Biochemist: What surface of the target does the binder cover?

Structural biologist: The target is a DUF1811 family protein from Thermicanus, possibly one domain of it. The binder, a 92-residue minibinder, covers helices near the N-terminus and an adjoining face of beta strands, where aromatic and charged side chains mix. All structures and effects on binding here come from computational prediction, not from experiment.

Biochemist: These are the starting sequences.

Target: MQKRFSQYTKEELKEEANRLKEELTKTRAEGEHSRANVLEKRYYLALSYLKDPGEILPGVTYSILGDGRELMVEWIDGVMAWGYLYGDRSGEKVAFPIGQLAPKRTCRHH

Binder: SVRERVARIVREIRRLGLPSSREARDTLQLPGEISPATAAMAAGQVLSQAARRGDPRARELLEELARVLSSPDAPEELRRAREYVAERLRRQ

In silico complex, binder last:
């Protein structure tokens, strides 16, 4: 069995993230969408262990990479950010790996 | 331990094939990579959703999860999960 990402060195994490991204690209090209979704989630999880936990802050809203939605982060638990999907009427809390979160785009000049 | 008891409930959720939101399902597919607090929260979400649809097995597991999280041995990091699960059980 593959060891857990929390047990990886940073170099091992980078190598695994690269391998997952390559496999994800190939899997999408093959049309295997269910498998691609699993690979994508593992890819973002690997990136989460490479990210500085302080980069994702409670009270801030982030873009969810590969998803098109935004997460209003309430609290952080390890590599997972818990919060609410922006505009979601259900009121359900959801979690995303912090490696799947990015700052909202602010570099547009209009 | 409380961690082990939560993990057993997660395995039972999977065994029973309880329906869940995409987000809760994605979180529970990361076994061994997430903390007991996140596992308890996601389990509570799945169990409360299924219990609201009338599944008695989900109601029973939700009650068990609430008891586990209320144990005197439960670490402080599970406080949010305990409060969440208790609230969901009250709304059943």
């Amino acid at each position: 069995m593959q060891k857990r990402f929390s047990q990886y060195t940073k170099e091992e994490l980078k190598e695994e993230a690269n391998r997952l991204k390559e496999e994800l690209t190939k899997t999408r090209a093959e049309g295997e969408h269910s498998r691609a979704n699993v690979l994508e989630k593992r890819y973002y999880l690997a990136l989460s262990y490479l990210k500085d936990p302080g980069e994702i802050l409670p009270g801030v809203t982030y873009s969810i990479l590969g998803d098109g939605r935004e997460l209003m982060v309430e609290w952080i638990d390890g590599v997972m950010a818990w919060g609410y999907l922006y505009g979601d009427r259900s009121g359900e809390k959801v979690a995303f790996p912090i490696g799947q979160l990015a700052p909202k785009r602010t570099c547009r000049h209009h | 331990s409380v961690r082990e008891r939560v993990a057993r409930i997660v395995r039972e959720i999977r065994r029973l094939g309880l329906p869940s939101s995409r987000e809760a399902r994605d979180t529970l597919q990361l076994p061994g990579e997430i903390s007991p607090a996140t596992a308890a929260m996601a389990a509570g979400q799945v169990l409360s959703q299924a219990a609201r649809r009338g599944d008695p097995r989900a109601r029973e597991l939700l009650e068990e999860l609430a008891r586990v999280l209320s144990s005197p041995d439960a670490p402080e990091e599970l406080r949010r999960a305990r409060e969440y699960v208790a609230e969901r059980l009250r709304r059943q």

Each design is compared with the baseline, the best so far. What does the binder substitution G32Q do?

Structural biologist: It is predicted to impair binding severely. The loop glycine hydrogen-bonds through its backbone to target R4, while the glutamine design cannot be placed reliably. The loop may need glycine's flexibility or small size.

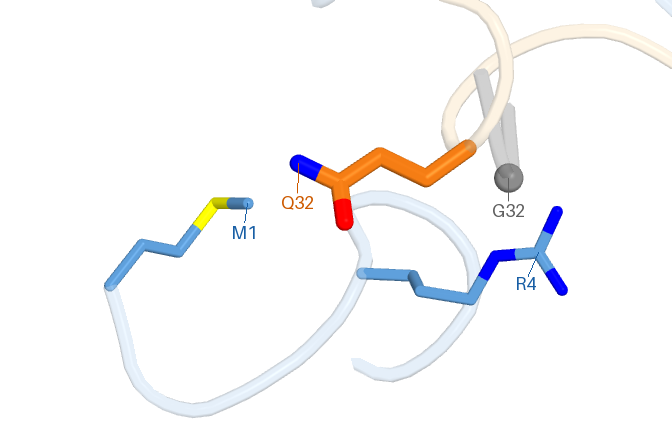
G32Q near target M1 and R4, with the old side chain gray, the new one orange and target residues blue. Each close-up shows one of several predicted models, with close polar atoms joined by dashes; the text follows the consensus of the predictions, so the two can differ.

Biochemist: And E33M, next door?

Structural biologist: The calculation disfavors it. Methionine still rests against target F5 and L45 and keeps the backbone hydrogen bond to Y49. It loses glutamate's packing on R4 and hydrogen bond to the F5 backbone, so hydrophobic contact alone seems insufficient.

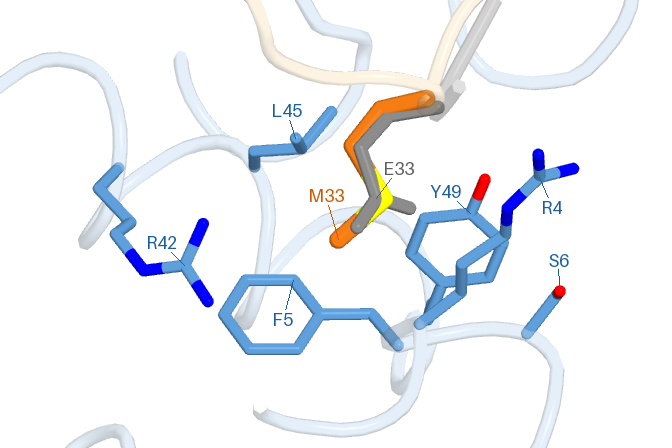
E33M with target R4, F5, R42, L45 and Y49.

Biochemist: What about R22Y, in the second helix?

Structural biologist: It comes out behind in the prediction. Binder R22 sits near target R69, and separating like charges might seem helpful, yet the tyrosine design has no dependable placement. The contacts do not explain why.

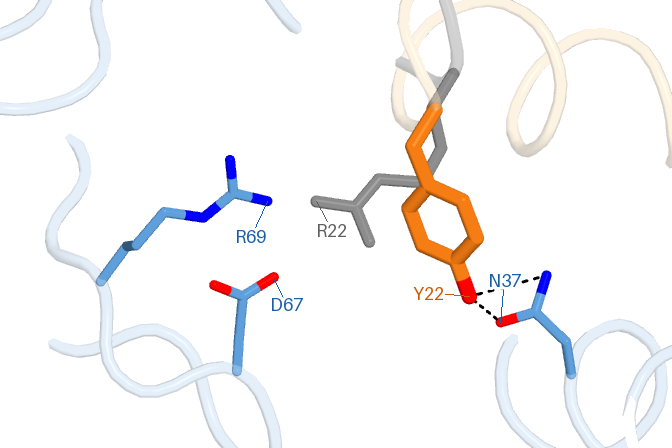
R22Y with target N37, D67 and R69.

Biochemist: How does Y84D fare?

Structural biologist: It is predicted to improve binding and becomes the baseline. The tyrosine, in the fifth helix, only grazes target E92, and aspartate makes no lasting contact. Binder Q45, however, trades packing on target W82 for a hydrogen bond to E92, so the benefit may be indirect.

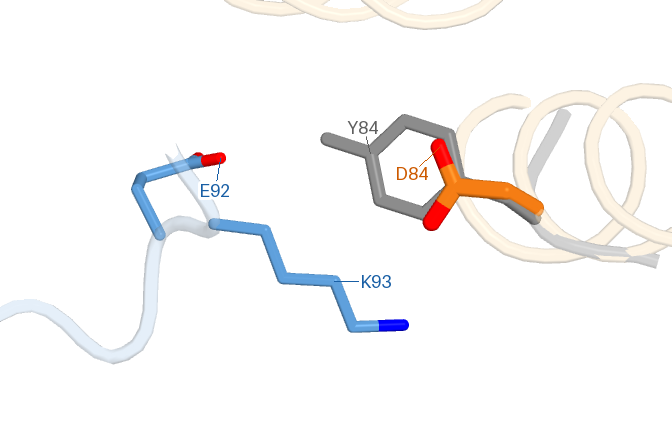
Y84D with target E92 and K93.

Biochemist: What happens with E33R?

Structural biologist: The calculation strongly disfavors it. Arginine keeps the backbone hydrogen bond to target Y49, but loses the packing on R4, F5 and L45 and the side-chain hydrogen bonds to Y49 and the F5 backbone. A positive group probably suits this arginine-bearing patch poorly, and it cannot replace glutamate as an acceptor.

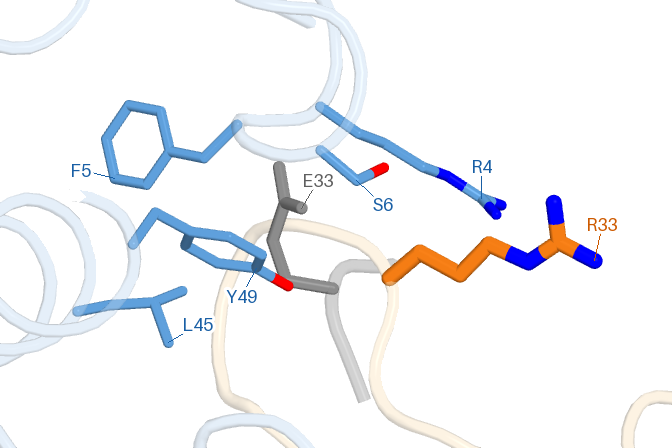
E33R with target R4, F5, L45 and Y49.

Biochemist: And Q45E, in the third helix?

Structural biologist: It is predicted to be very damaging. Binder Q45 packs against target E92 and hydrogen-bonds to both that residue and the K93 backbone. Glutamate has nearly the same shape, but lacks the amide donor and puts a negative charge beside E92, which likely explains the loss of those contacts.

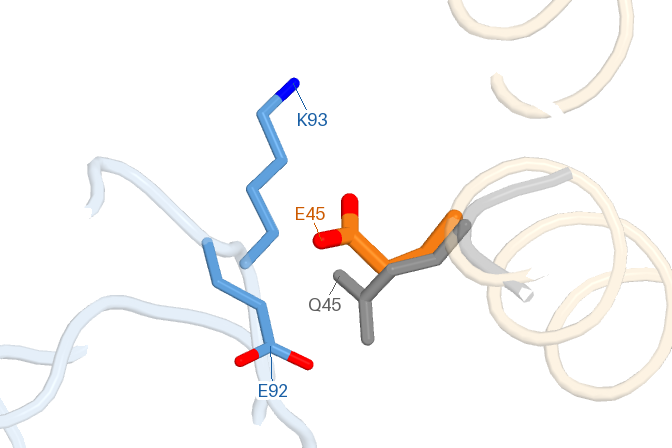
Q45E with target E92 and K93.

Biochemist: What does A37E do?

Structural biologist: It comes out level, so the baseline stays. Alanine, in the third helix, just brushes target D77. Glutamate packs against it and hydrogen-bonds to target W75, but repulsion from D77 may cancel the gain.

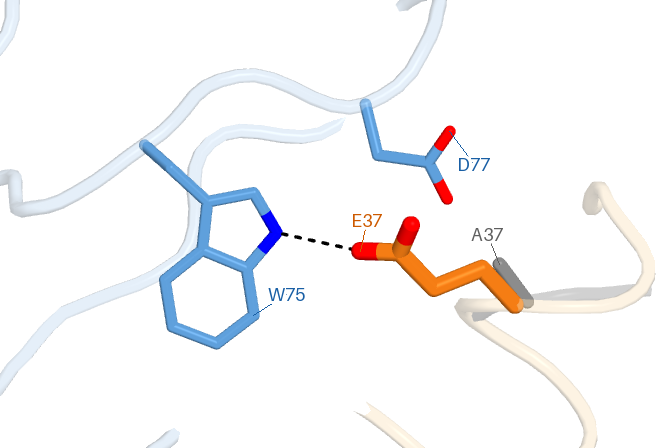
A37E with target W75 and D77.

Biochemist: How about E23F+E33R?

Structural biologist: The pair falls far behind in the prediction. Binder position 23 loses its salt bridge to target R69 and shifts from V94 and F96 to W82, V94 and A95. Binder R33 lies against the like-charged target R4, and binder I34 leaves target M80. E33R is heavily disfavored alone, so the phenylalanine cannot be judged separately.

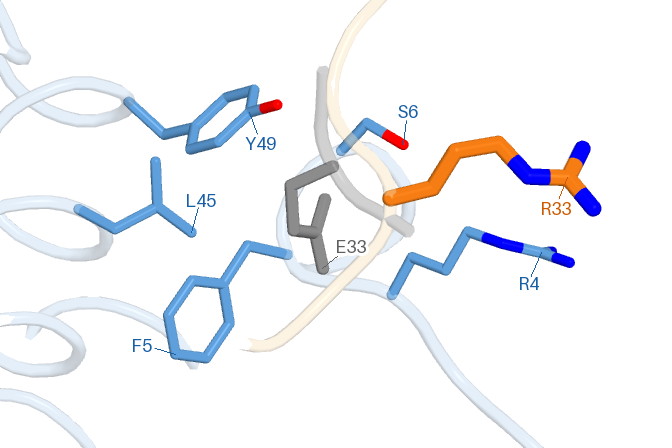
E33R, from E23F+E33R, with target R4, F5, L45 and Y49.

Biochemist: And D26I+M41Q?

Structural biologist: The pair is predicted to be tolerated, without gain, and is not kept. Binder position 26 still packs on target K41, and binder position 41 on target W75 and W82. That continuity may explain the tolerance, although binder L30 and E33 slip off target M80 and R4, respectively.

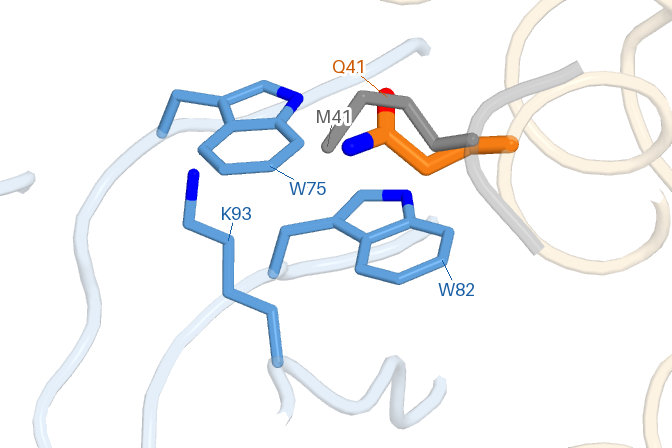
M41Q, from D26I+M41Q, with target W75, W82 and K93.

Biochemist: What comes of A42V?

Structural biologist: Predicted binding is essentially unchanged, and the baseline stands. Valine, in the third helix, turns a glancing contact with target W82 into real packing, and binder Q45 returns to that ring. Binder L30 loses target M80, so the changes may offset each other.

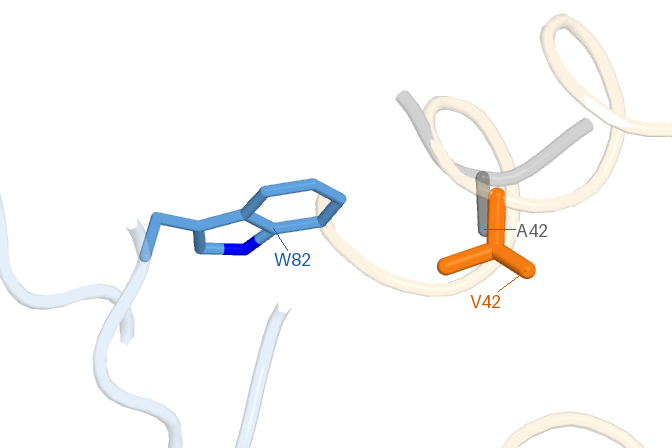
A42V with target W82.

Biochemist: What about E23S+R88V?

Structural biologist: It comes out even and is not adopted. The binder gives up salt bridges to target R69 and E92, packing on F96, and the hydrogen bonds of its own Q45. Perhaps in compensation, binder S21 and Q49 hydrogen-bond to E92, and binder D84 pairs with target K93.

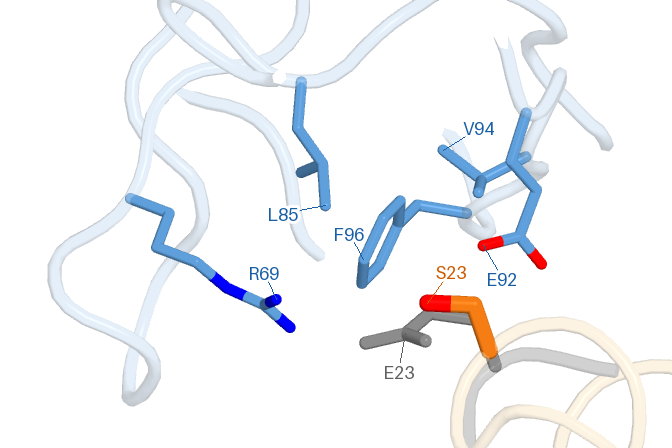
E23S, from E23S+R88V, with target R69, E92, V94 and F96.

Biochemist: And R80M, in the fifth helix?

Structural biologist: It is predicted to impair binding. Both side chains pack on target W75, but only arginine offers a positive charge, which can interact favorably with an aromatic ring. Binder Q45 also loses its hydrogen bond to target E92. Either could contribute.

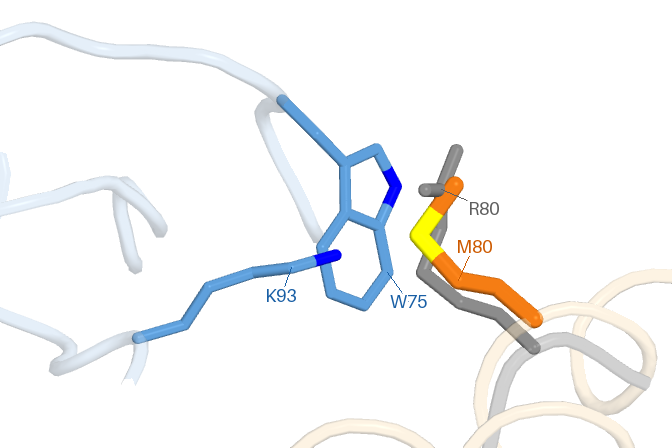
R80M with target W75 and K93.

Biochemist: How does R88A do alone?

Structural biologist: The calculation is indifferent, so arginine stays. Its salt bridge to target E92 disappears, as does the hydrogen bond from binder Q45, while binder S21 and Q49 again bond to E92. That glutamate seems able to change partners.

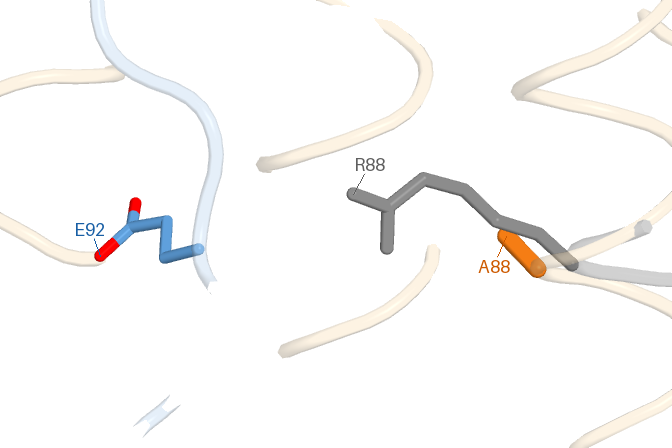
R88A with target E92.

Biochemist: What does I34M do?

Structural biologist: It is predicted to weaken binding greatly. The loop isoleucine packs on target M80, whereas methionine finds no stable contact, and a new salt bridge between binder D84 and target K93 does not compensate. Isoleucine's stiffer, branched shape may hold the loop against the target.

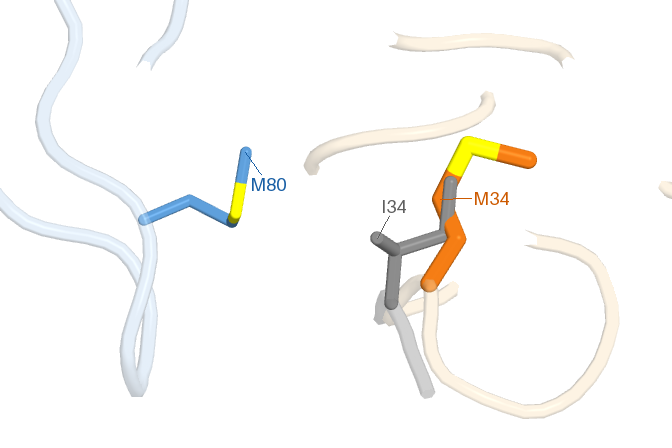
I34M with target M80.

Biochemist: And L30V?

Structural biologist: The calculation favors it, and it joins Y84D in the baseline. Leucine in this loop packs on target K41 and M80, while valine packs on K41 and L45, and binder E33 comes off target R4. The shorter side chain may sit better against the target helix.

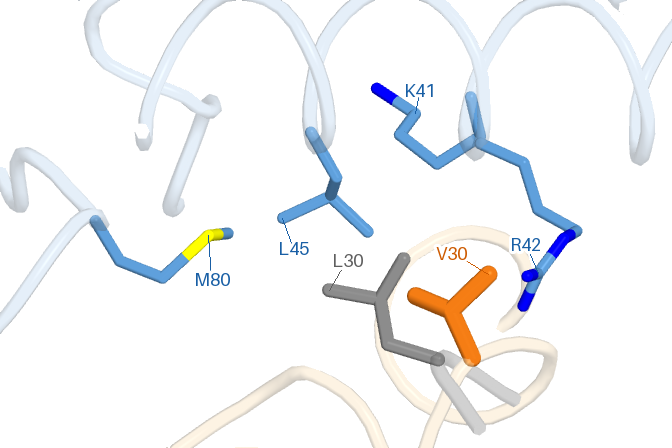
L30V with target K41, R42, L45 and M80.

Biochemist: What about E33S+M41W?

Structural biologist: It comes out far behind, with no trustworthy placement. In this baseline, binder E33 forms a salt bridge with target R42 besides contacting F5, L45 and Y49, and binder M41 packs on target W75 and W82. Serine may be too short or tryptophan too bulky, but their effects cannot be separated.

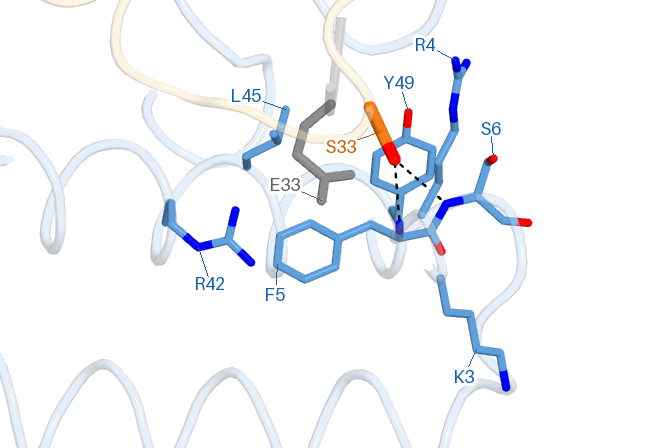
E33S, from E33S+M41W, with target R4, F5, R42, L45 and Y49.

Biochemist: How does A66V fare?

Structural biologist: It is predicted to be neutral and is left out. Neither residue at this position in the fourth helix makes steady contact with the target, which fits the lack of effect.

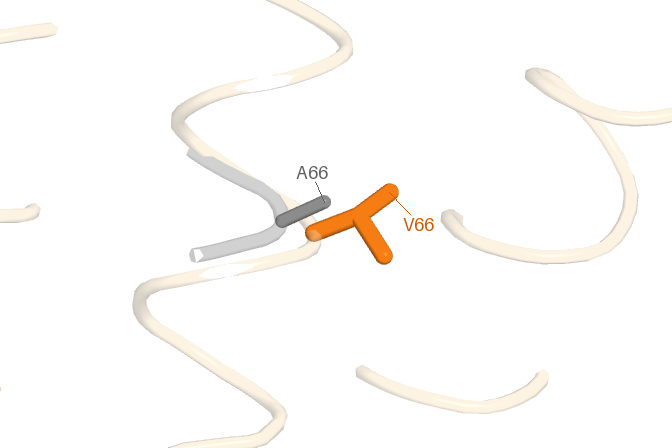
A66V, with no target residue close enough to be drawn.

Biochemist: And R25L+P75G?

Structural biologist: The pair is predicted to be advantageous and enters the baseline. Neither position 25, in the second helix, nor position 75, in a loop, steadily touches the target before or after. An effect on the binder's own fold is possible, but the contacts offer no explanation, and neither substitution can take sole credit.

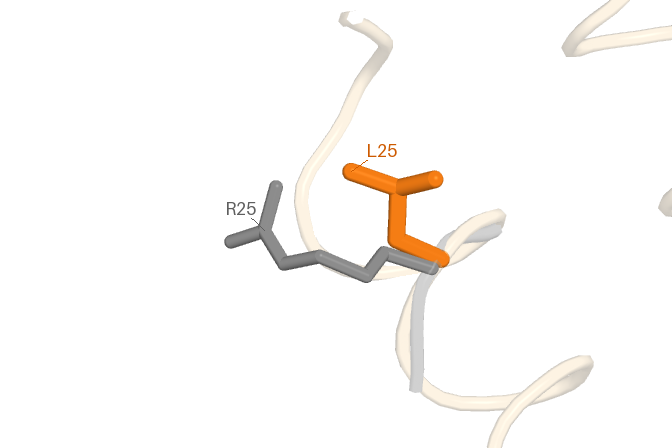
R25L, from R25L+P75G, with no target residue close enough to be drawn.

Biochemist: Which design is best overall?

Structural biologist: The one carrying R25L+L30V+P75G+Y84D. It comes out far ahead of the start in the prediction, with a confidently modelled interface.

Its sequence is: SVRERVARIVREIRRLGLPSSREALDTLQVPGEISPATAAMAAGQVLSQAARRGDPRARELLEELARVLSSPDAGEELRRAREDVAERLRRQ

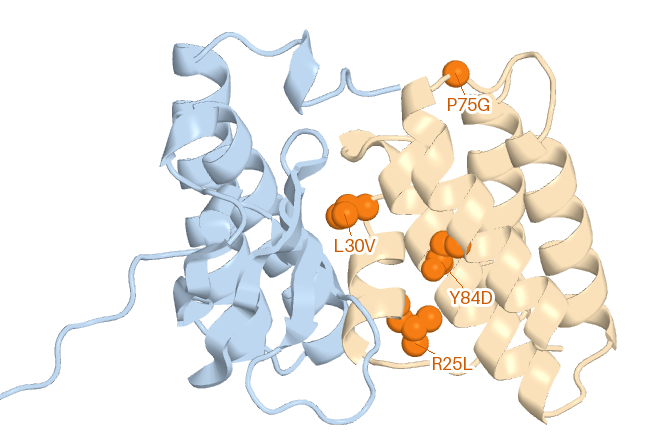
The whole final complex, with the target pale blue, the binder pale orange and side chains that differ from the start as orange spheres.

Biochemist: So what does this target want from a binder?

Structural biologist: The predictions favor a closely fitted loop over the helical patch. That means valine at binder position 30 against target K41 and L45, glycine at 32, and isoleucine at 34 against target M80. At 33 they favor glutamate, which packs on target F5 and L45, accepts a hydrogen bond from the F5 backbone and pairs with R42.

On the strands, they favor a neutral amide at binder 45 for target E92 and the K93 backbone, and arginine at 80 against target W75. Binder S35 and T38 hydrogen-bond to target D77, and T38 also to W82, though neither is varied. Methionine or glutamine appears acceptable at binder 41, between the target's tryptophans. The salt bridges from binder E23 and R88 seem replaceable, while aspartate at 84 and the L25 and G75 pair are favored without steady target contact.

The calculations argue against glutamine at binder 32, arginine or methionine at 33, methionine at 34 or 80, a negative charge at 45, and tyrosine in place of R22. Extra contact from positions 37 and 42 brings no predicted gain.